User: The target is RraB, a ribonuclease E inhibitor from Sphingomonas, and the binder is a nanobody. What site does it occupy?

Target sequence: MPNQPNTPIDEARFEAEWEQDQELLAQLAANGDVATIARTVDVSFIGREQALEVLAEAAEDLGFEFGQFVPDEDAEEEGQWRLDLDIVQTIEPEAVKALTRKCLEIEATYSGVEYDGWGCMATTGAND

Starting nanobody: QVQLQESGGGLVQAGGSLRLSCAASGSISGASASGWYRQAPGKEREFVAAIYYNGRTDYADSVKGRFTISRDNAKNTVYLQMNSLKPEDTAVYYCAVYFPGYRGKDYWGQGTQVTVSS

Computed backbone of the complex, before any changes:
Amino acid sequence: MPNQPNTPIDEARFEAEWEQDQELLAQLAANGDVATIARTVDVSFIGREQALEVLAEAAEDLGFEFGQFVPDEDAEEEGQWRLDLDIVQTIEPEAVKALTRKCLEIEATYSGVEYDGWGCMATTGAND
Amino acid sequence: QVQLQESGGGLVQAGGSLRLSCAASGSISGASASGWYRQAPGKEREFVAAIYYNGRTDYADSVKGRFTISRDNAKNTVYLQMNSLKPEDTAVYYCAVYFPGYRGKDYWGQGTQVTVSS
């Protein structure tokens, strides 16, 4: 089993994701986030249950921890599920770009799996 | 859209305990994380604690061992048990809930005052 995805990604898709990532980074900063502090970051994938089960089984080898695996109640299509995976990292721009590339490589490698973004709670600095 | 309302704040002597509650107007069972932040006068907002969907928790170093976060999905409520309170814990405490994916949003409560006297 591969420990890292190795399928080339669509660079136009990466640029579109990076634009959305920058919007999220700006929102987190407005809420007081300090990007250099490591925190739990989740990544979300959608697809049919069987396709996501394959990814869920590989998640630890890919460097993630299991978060949740539930029906996607907001989906218009029947049979859609969501798999959320966790990783502890910073959200500095290069770390986010690397995470986004990794998730798009996963999308390209695992049939029937679509990357649906990342997120985290705002992680502030200590007050003293 | 979810609305959050904190309760359980108040005045307490140092060494005392308080339990904060955060009631949500809608289901929080699909949230990626729920948590608490605090802001003291003249200071920046500070992370206090979070609980994730899978039950893992994170705490600020300043509160580890004294504060415990928990969640009751049946009541759509997040709790913060605060023990061994110190004057430096005095702040307005805010509840926050985060939903995952591209439609994910941060929801914030209006805050509840906690005052710890010596």

Reply: It lies across a set of strands and the neighboring helices and loops, a surface rich in acidic residues. Its CDR3 loop reaches target Glu17 and Asp116, CDR2 meets Thr40 and Gln68, and CDR1 and the framework rest on Met121. Residues are numbered sequentially along each chain, without an antibody scheme. All structures and effects on binding here are computed rather than measured.

User: With the starting nanobody as the baseline, does Gly101Arg plus Tyr102Arg leave binding unchanged?

Reply: No, predicted binding goes down. Binder Arg102 trades the tyrosine's packing on target Gln20 and Gly117 for salt bridges to Glu17, Glu114 and Asp116. Binder Arg101 pairs with target Asp74, where glycine made little contact. However, the arginines also approach target Arg13 and Arg82, so repulsion may offset these gains.

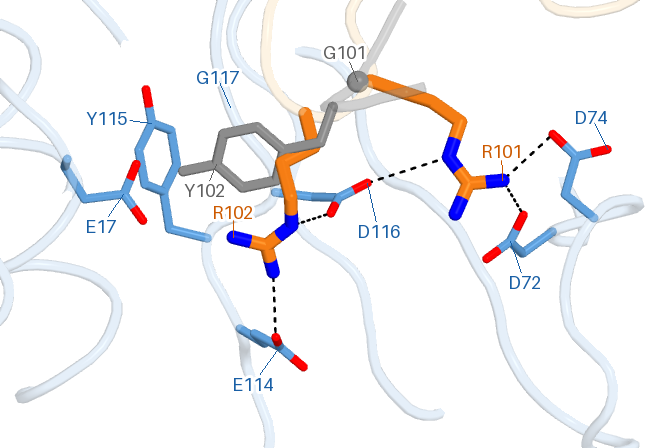
Tyr102Arg and Gly101Arg near target Glu17, Asp74 and Asp116, with old side chains gray, new ones orange and target residues blue. Only one of the repeated predictions is pictured each time, with dashes for its possible hydrogen bonds; a bond that most other predictions lack is treated as absent in the text.

User: Would Tyr53Gln, Tyr98Leu and Pro100His be a step backward for this binder?

Reply: Yes, modelled binding worsens. In CDR3, His100 gives up proline's contact with target Asp84 for hydrogen bonds to Asp42, Asp116 and Gly117, while Leu98 lacks the hydroxyl that bonded to target Gly119. Binder Gln53 stays against target Gln68, but the framework loses packing on target Thr124 and Asn127. Extra hydrogen bonds do not guarantee a better interface.

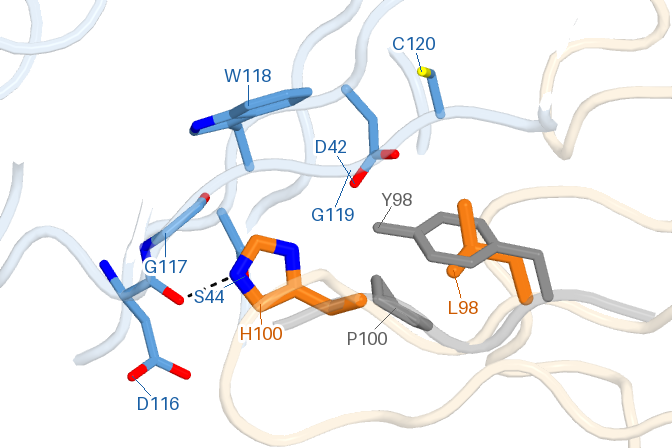
Pro100His and Tyr98Leu beside target Asp42, Asp116 and Gly119.

User: Assuming a variant with Ser34Met, Gly101Ser and Tyr102Gly were built, would it beat the baseline?

Reply: Probably not; it is predicted to fall short. Binder Tyr102 hydrogen-bonds to target Glu17 and lies against Gln20, Asp116 and Gly117, whereas glycine only grazes the surface. Binder Met34 and Ser101 add little, and Pro100 leaves target Asp84. Losing the side chain at 102 is a plausible cause.

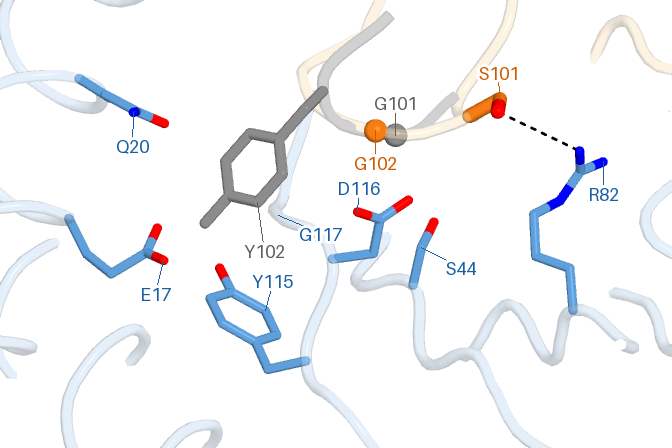
Tyr102Gly and Gly101Ser with target Glu17, Gln20, Ser44 and Asp116.

User: Is the variant with Tyr98Gly and Pro100Gly predicted to strengthen or weaken binding?

Reply: It is predicted to weaken it greatly. The mutations remove side chains that rest on target Gly119, Cys120 and Asp84, and the glycines may also make CDR3 too flexible. No reliable bound structure emerges, so the new contacts are unknown.

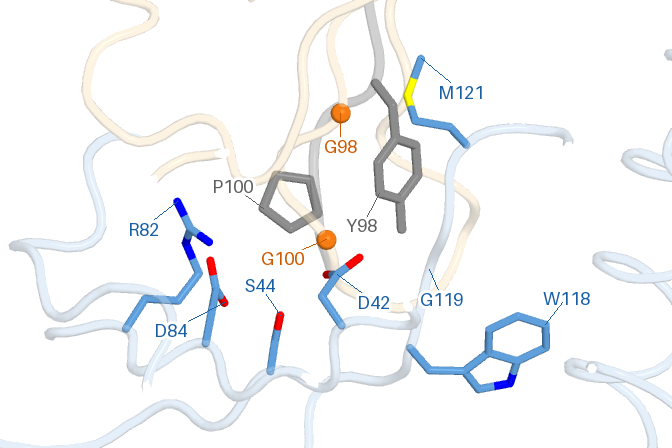
Tyr98Gly and Pro100Gly with target Asp84, Gly119 and Met121.

User: Explain how Gly35Arg, Tyr52Gly and Tyr53Phe change binding.

Reply: They erode predicted binding. Binder Arg35 reaches target Met121, Ala122 and Asp128, but the nanobody shifts, and its Tyr37 loses hold of Met121 and Ala122. Binder Gly52 gives up packing on target Thr40, and Phe53 leaves target Gln68. Arginine may be crowding a space that glycine left open.

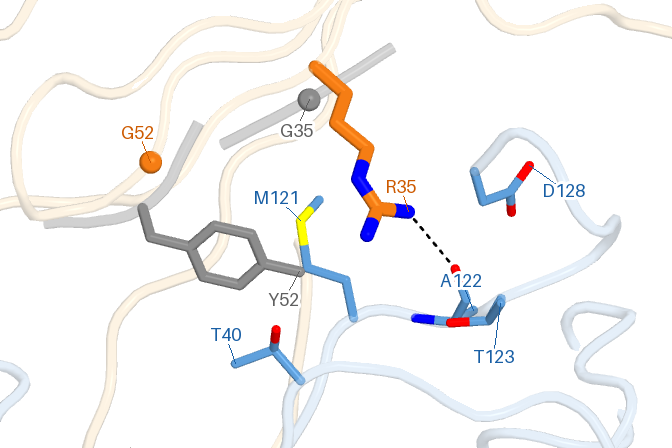
Gly35Arg and Tyr52Gly near target Thr40, Met121 and Asp128.

User: Does Pro100Arg with Arg103His leave binding unchanged?

Reply: No, computed binding goes down. Binder Arg100 keeps proline's contact with target Asp84 and forms salt bridges to it and Asp42. Binder His103 meets target Gln20 instead of brushing Asp74, while framework Glu46 leaves target Asn127. These mostly favorable contacts do not explain the decline.

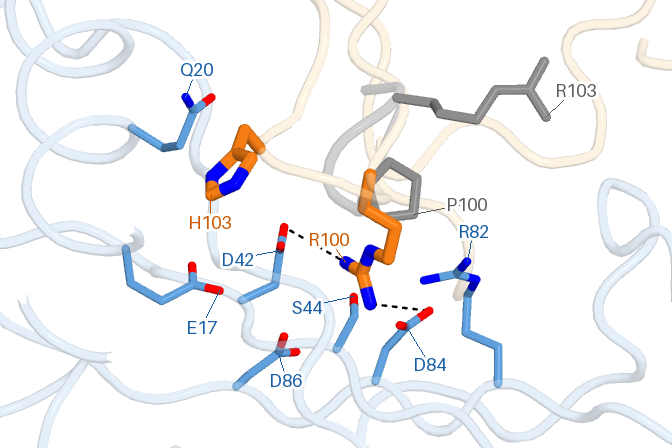
Pro100Arg and Arg103His beside target Gln20, Asp42 and Asp84.

User: Would Tyr53Asn, Tyr98Pro and Tyr102Leu be a step backward?

Reply: Yes, predicted binding worsens sharply. The tyrosines contacted target Gln68, Gly119 and Glu17, respectively, and the variant cannot be placed with confidence. Proline may distort the binder's backbone at the base of CDR3, though its effect is not isolated.

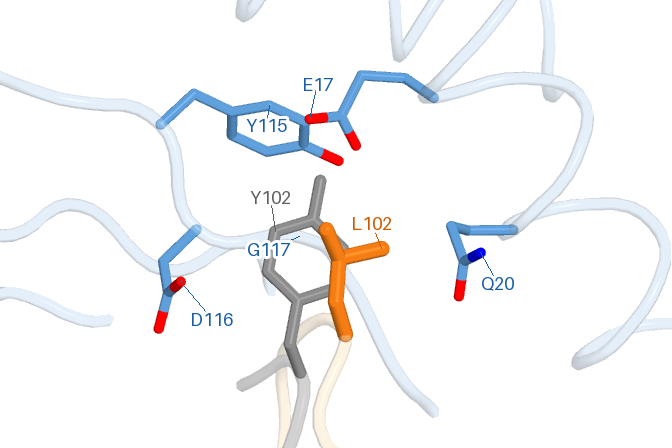
Tyr102Leu with target Glu17, Gln20 and Asp116.

User: If a variant with Tyr53Ile and Arg56His were built, would it beat the baseline?

Reply: Probably not; it is expected to fall far short. In the baseline's CDR2, Tyr53 leans on target Gln68 and Arg56 hydrogen-bonds to target Thr40. The shorter replacements may not span those gaps, but there is no dependable model of the complex to confirm that.

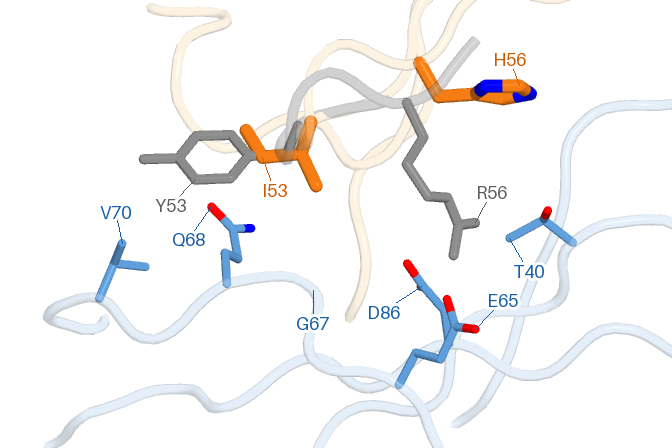
Tyr53Ile and Arg56His with target Thr40, Gln68 and Asp86.

User: Is Gly30Val with Tyr98Phe predicted to strengthen or weaken binding?

Reply: It is predicted to strengthen it, and this variant becomes the baseline. In CDR1, Val30 turns a glancing contact with target Gln68 into a hydrogen bond from its backbone. Binder Phe98 loses the bond to target Gly119 and settles on Met121 and Ala122. Binder Phe47 and Tyr52 also close on that methionine, and Pro100 gains target Asp42. Better burial of the nonpolar methionine may help, although either mutation could be responsible.

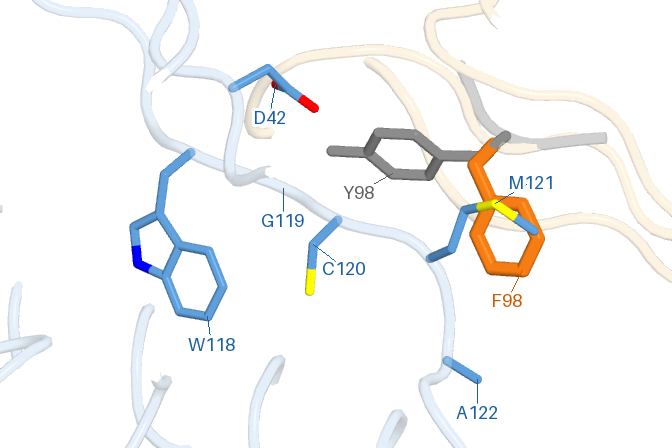
Tyr98Phe beside target Gly119, Met121 and Ala122.

User: Explain briefly how Tyr53Asn and Tyr102Arg change binding.

Reply: They boost predicted binding, and both carry forward. Binder Arg102 keeps the tyrosine's backbone pairing with target Asp116 and adds salt bridges to Glu17 and Asp116, despite nearby Arg13. Binder Asn53 retains target Gln68 but loses Gly67, Asp84 and Asp86, while its neighbor Asn54 bonds to the backbone of target Phe66. Charge pairing plausibly helps, so the earlier decline with Arg102 may reflect Gly101Arg or the different background.

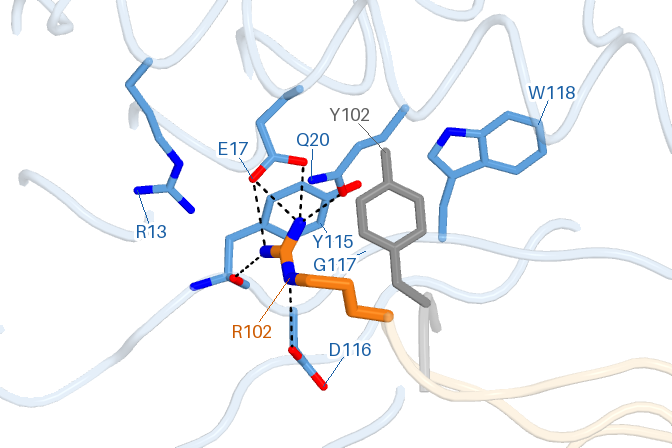
Tyr102Arg among target Arg13, Glu17, Gln20 and Asp116.

User: Does Ala33Trp plus Ala50Ile leave binding unchanged?

Reply: No, predicted binding drops steeply. Both binder alanines sit against target Met121, and there is probably no room for bulkier groups. That remains an inference, since the variant's placement is uncertain.

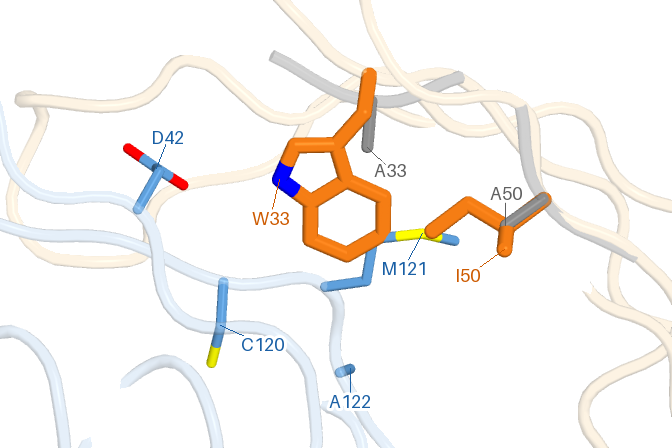
Ala33Trp and Ala50Ile laid onto the earlier design's pose, near target Asp42 and Met121.

User: Would Asn53Tyr with Phe98Leu be a step backward?

Reply: No, the prediction is more like standing still, and the baseline stays. Binder Tyr53 recovers target Gly67, Asp84 and a hydrogen bond to Asp86. Meanwhile, binder Leu98 touches target Cys120 instead of Met121, and binder Phe47 and Ala50 also leave that methionine. The gains and losses may cancel.

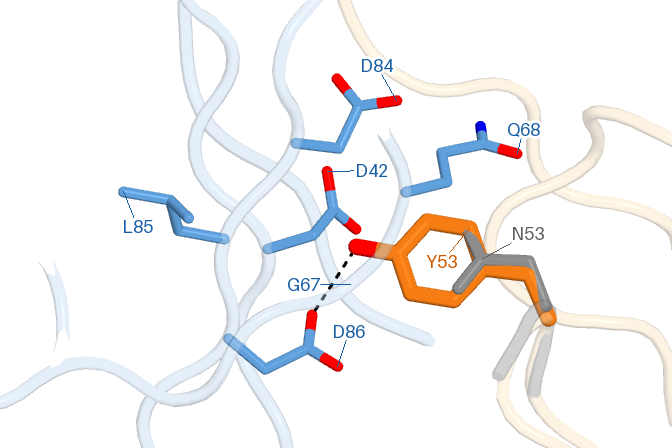
Asn53Tyr beside target Gly67, Gln68, Asp84 and Asp86.

User: Assuming a variant with Tyr59His and Arg102His were built, would it beat the baseline?

Reply: Probably not; its modelled binding falls short. Binder His102 hydrogen-bonds to target Glu17 and Gln20 but, being mostly neutral, lacks arginine's salt bridges. Binder position 59 has no lasting contact either way, yet nearby Asn54 and Arg56 lose their bonds to target Phe66 and Thr40. Either mutation could contribute.

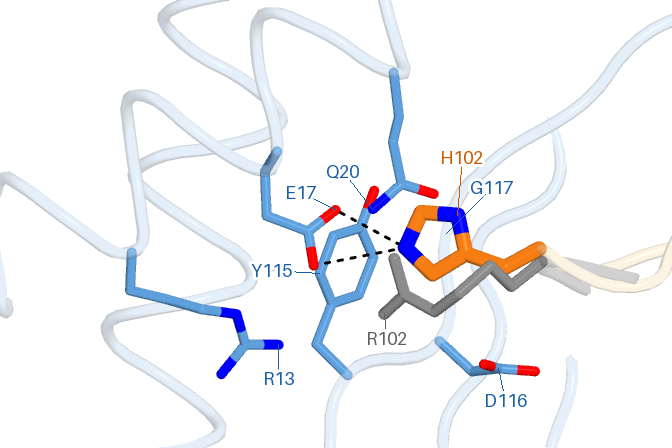
Arg102His with target Glu17, Gln20 and Asp116.

User: Is Asn53Leu with Tyr59Phe predicted to strengthen or weaken binding?

Reply: It is predicted to weaken it greatly. Binder Leu53 still meets target Gln68, and position 59 remains off the interface. However, the nanobody shifts, and its Ser32, Tyr37 and Tyr52 lose packing on target Asp42, Met121 and Thr40, respectively, though other contacts form. The mutated residues' own contacts do not explain the shift.

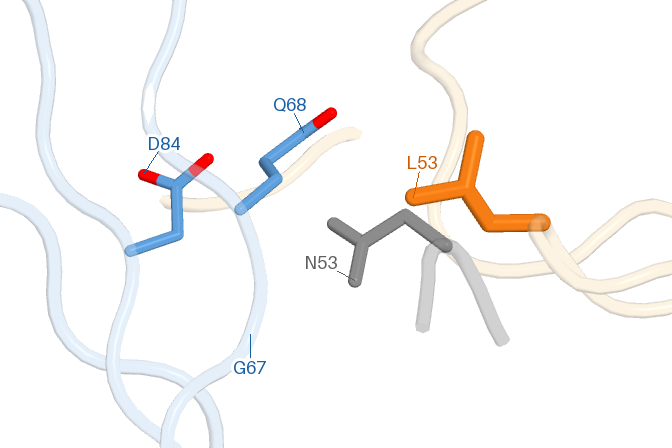
Asn53Leu near target Gly67, Gln68 and Asp84.

User: Explain how Asn53Tyr, Phe98Leu and Asp106Thr change binding.

Reply: They boost predicted binding, giving a new baseline. Binder Tyr53 again extends beyond target Gln68 to bond with Asp86, and Leu98 touches target Cys120 as well as Met121. Those two mutations alone came out about even, so Asp106Thr makes the difference in this background. Neither residue at binder position 106 has a stable target contact; removing a negative charge may ease longer-range repulsion from this acidic protein.

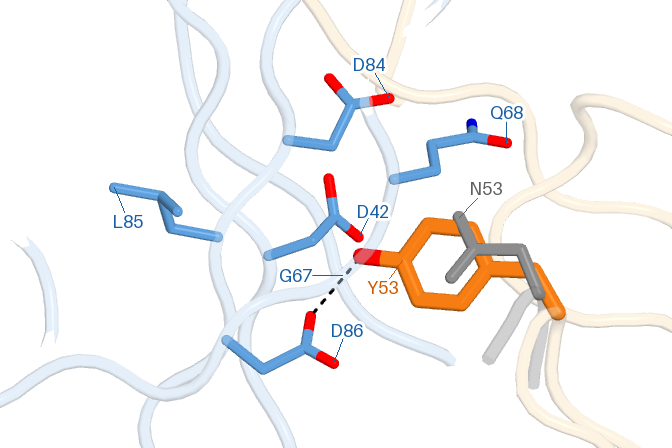
Asn53Tyr with target Gln68, Asp84 and Asp86.

User: Do Gly35Asp, Leu98Pro and Pro100Ile leave binding unchanged?

Reply: No, computed binding falls a long way. The nanobody docks differently, with Ile100 against target Gln27, Leu28 and Asn31, whereas proline sat on Asp84. Binder Pro98 only skims target Met121, losing leucine's packing, and binder Asp35 finds no steady partner. Backbone distortion and added negative charge are both possible causes.

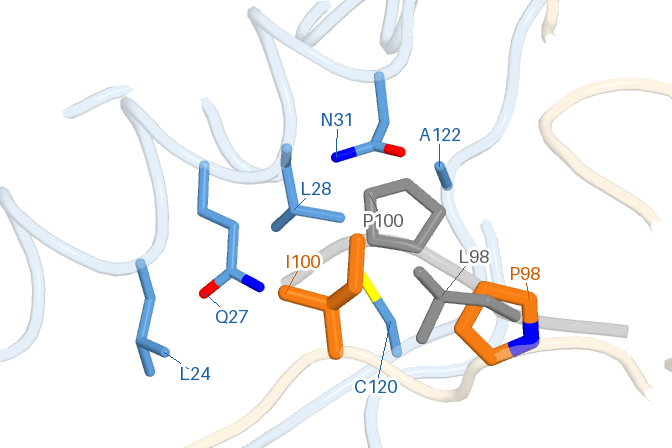
Pro100Ile and Leu98Pro near target Gln27, Leu28, Asn31 and Cys120, with the old binder laid onto the new pose.

User: Which design is best overall?

Reply: The best carries Gly30Val, Tyr98Leu, Tyr102Arg and Asp106Thr, with position 53 back to tyrosine. It is predicted to bind far better than the start, and its interface is modelled with confidence.

Final sequence: QVQLQESGGGLVQAGGSLRLSCAASGSISVASASGWYRQAPGKEREFVAAIYYNGRTDYADSVKGRFTISRDNAKNTVYLQMNSLKPEDTAVYYCAVLFPGRRGKTYWGQGTQVTVSS

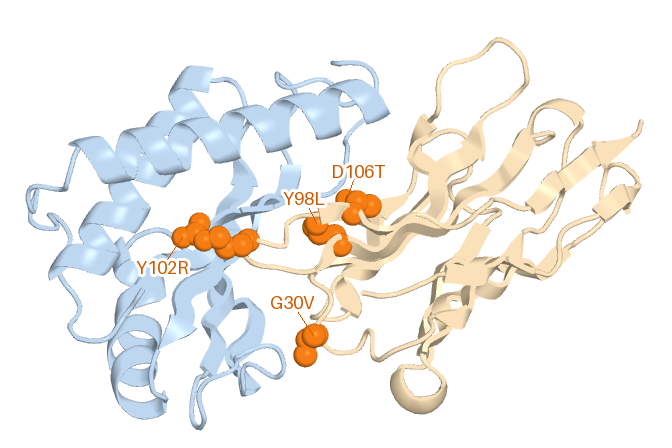
The whole final complex, with the target pale blue, the binder pale orange and side chains that differ from the start as orange spheres.

User: What does this target want from a binder?

Reply: The predictions favor well-placed positive charge in CDR3: Arg102 against target Glu17 and Asp116, and Arg103 against target Asp74. Neutral threonine is preferred to aspartate at binder position 106. Placement seems to matter, since variants adding arginine at 35, 100 or 101 fare worse despite new salt bridges.

Around target Met121, they favor a snug nonpolar fit from the binder's small Ala33, aromatic Tyr37, and leucine or phenylalanine at 98. In CDR2, Tyr52 and Arg56 hold target Thr40, while tyrosine or asparagine at 53 meets target Gln68. Binder Ser32 and the Val30 backbone supply hydrogen bonds to target Asp42 and Gln68, and binder Pro100 rests on target Asp84.

In the binder, the predictions argue against bulk at 33 and 50, glycine or proline at 98, purely nonpolar residues at 53, stripping the side chain from 102, and replacing Gly35, Tyr59 or Pro100. These cautions all come from combined mutations, so each is tentative for any single position.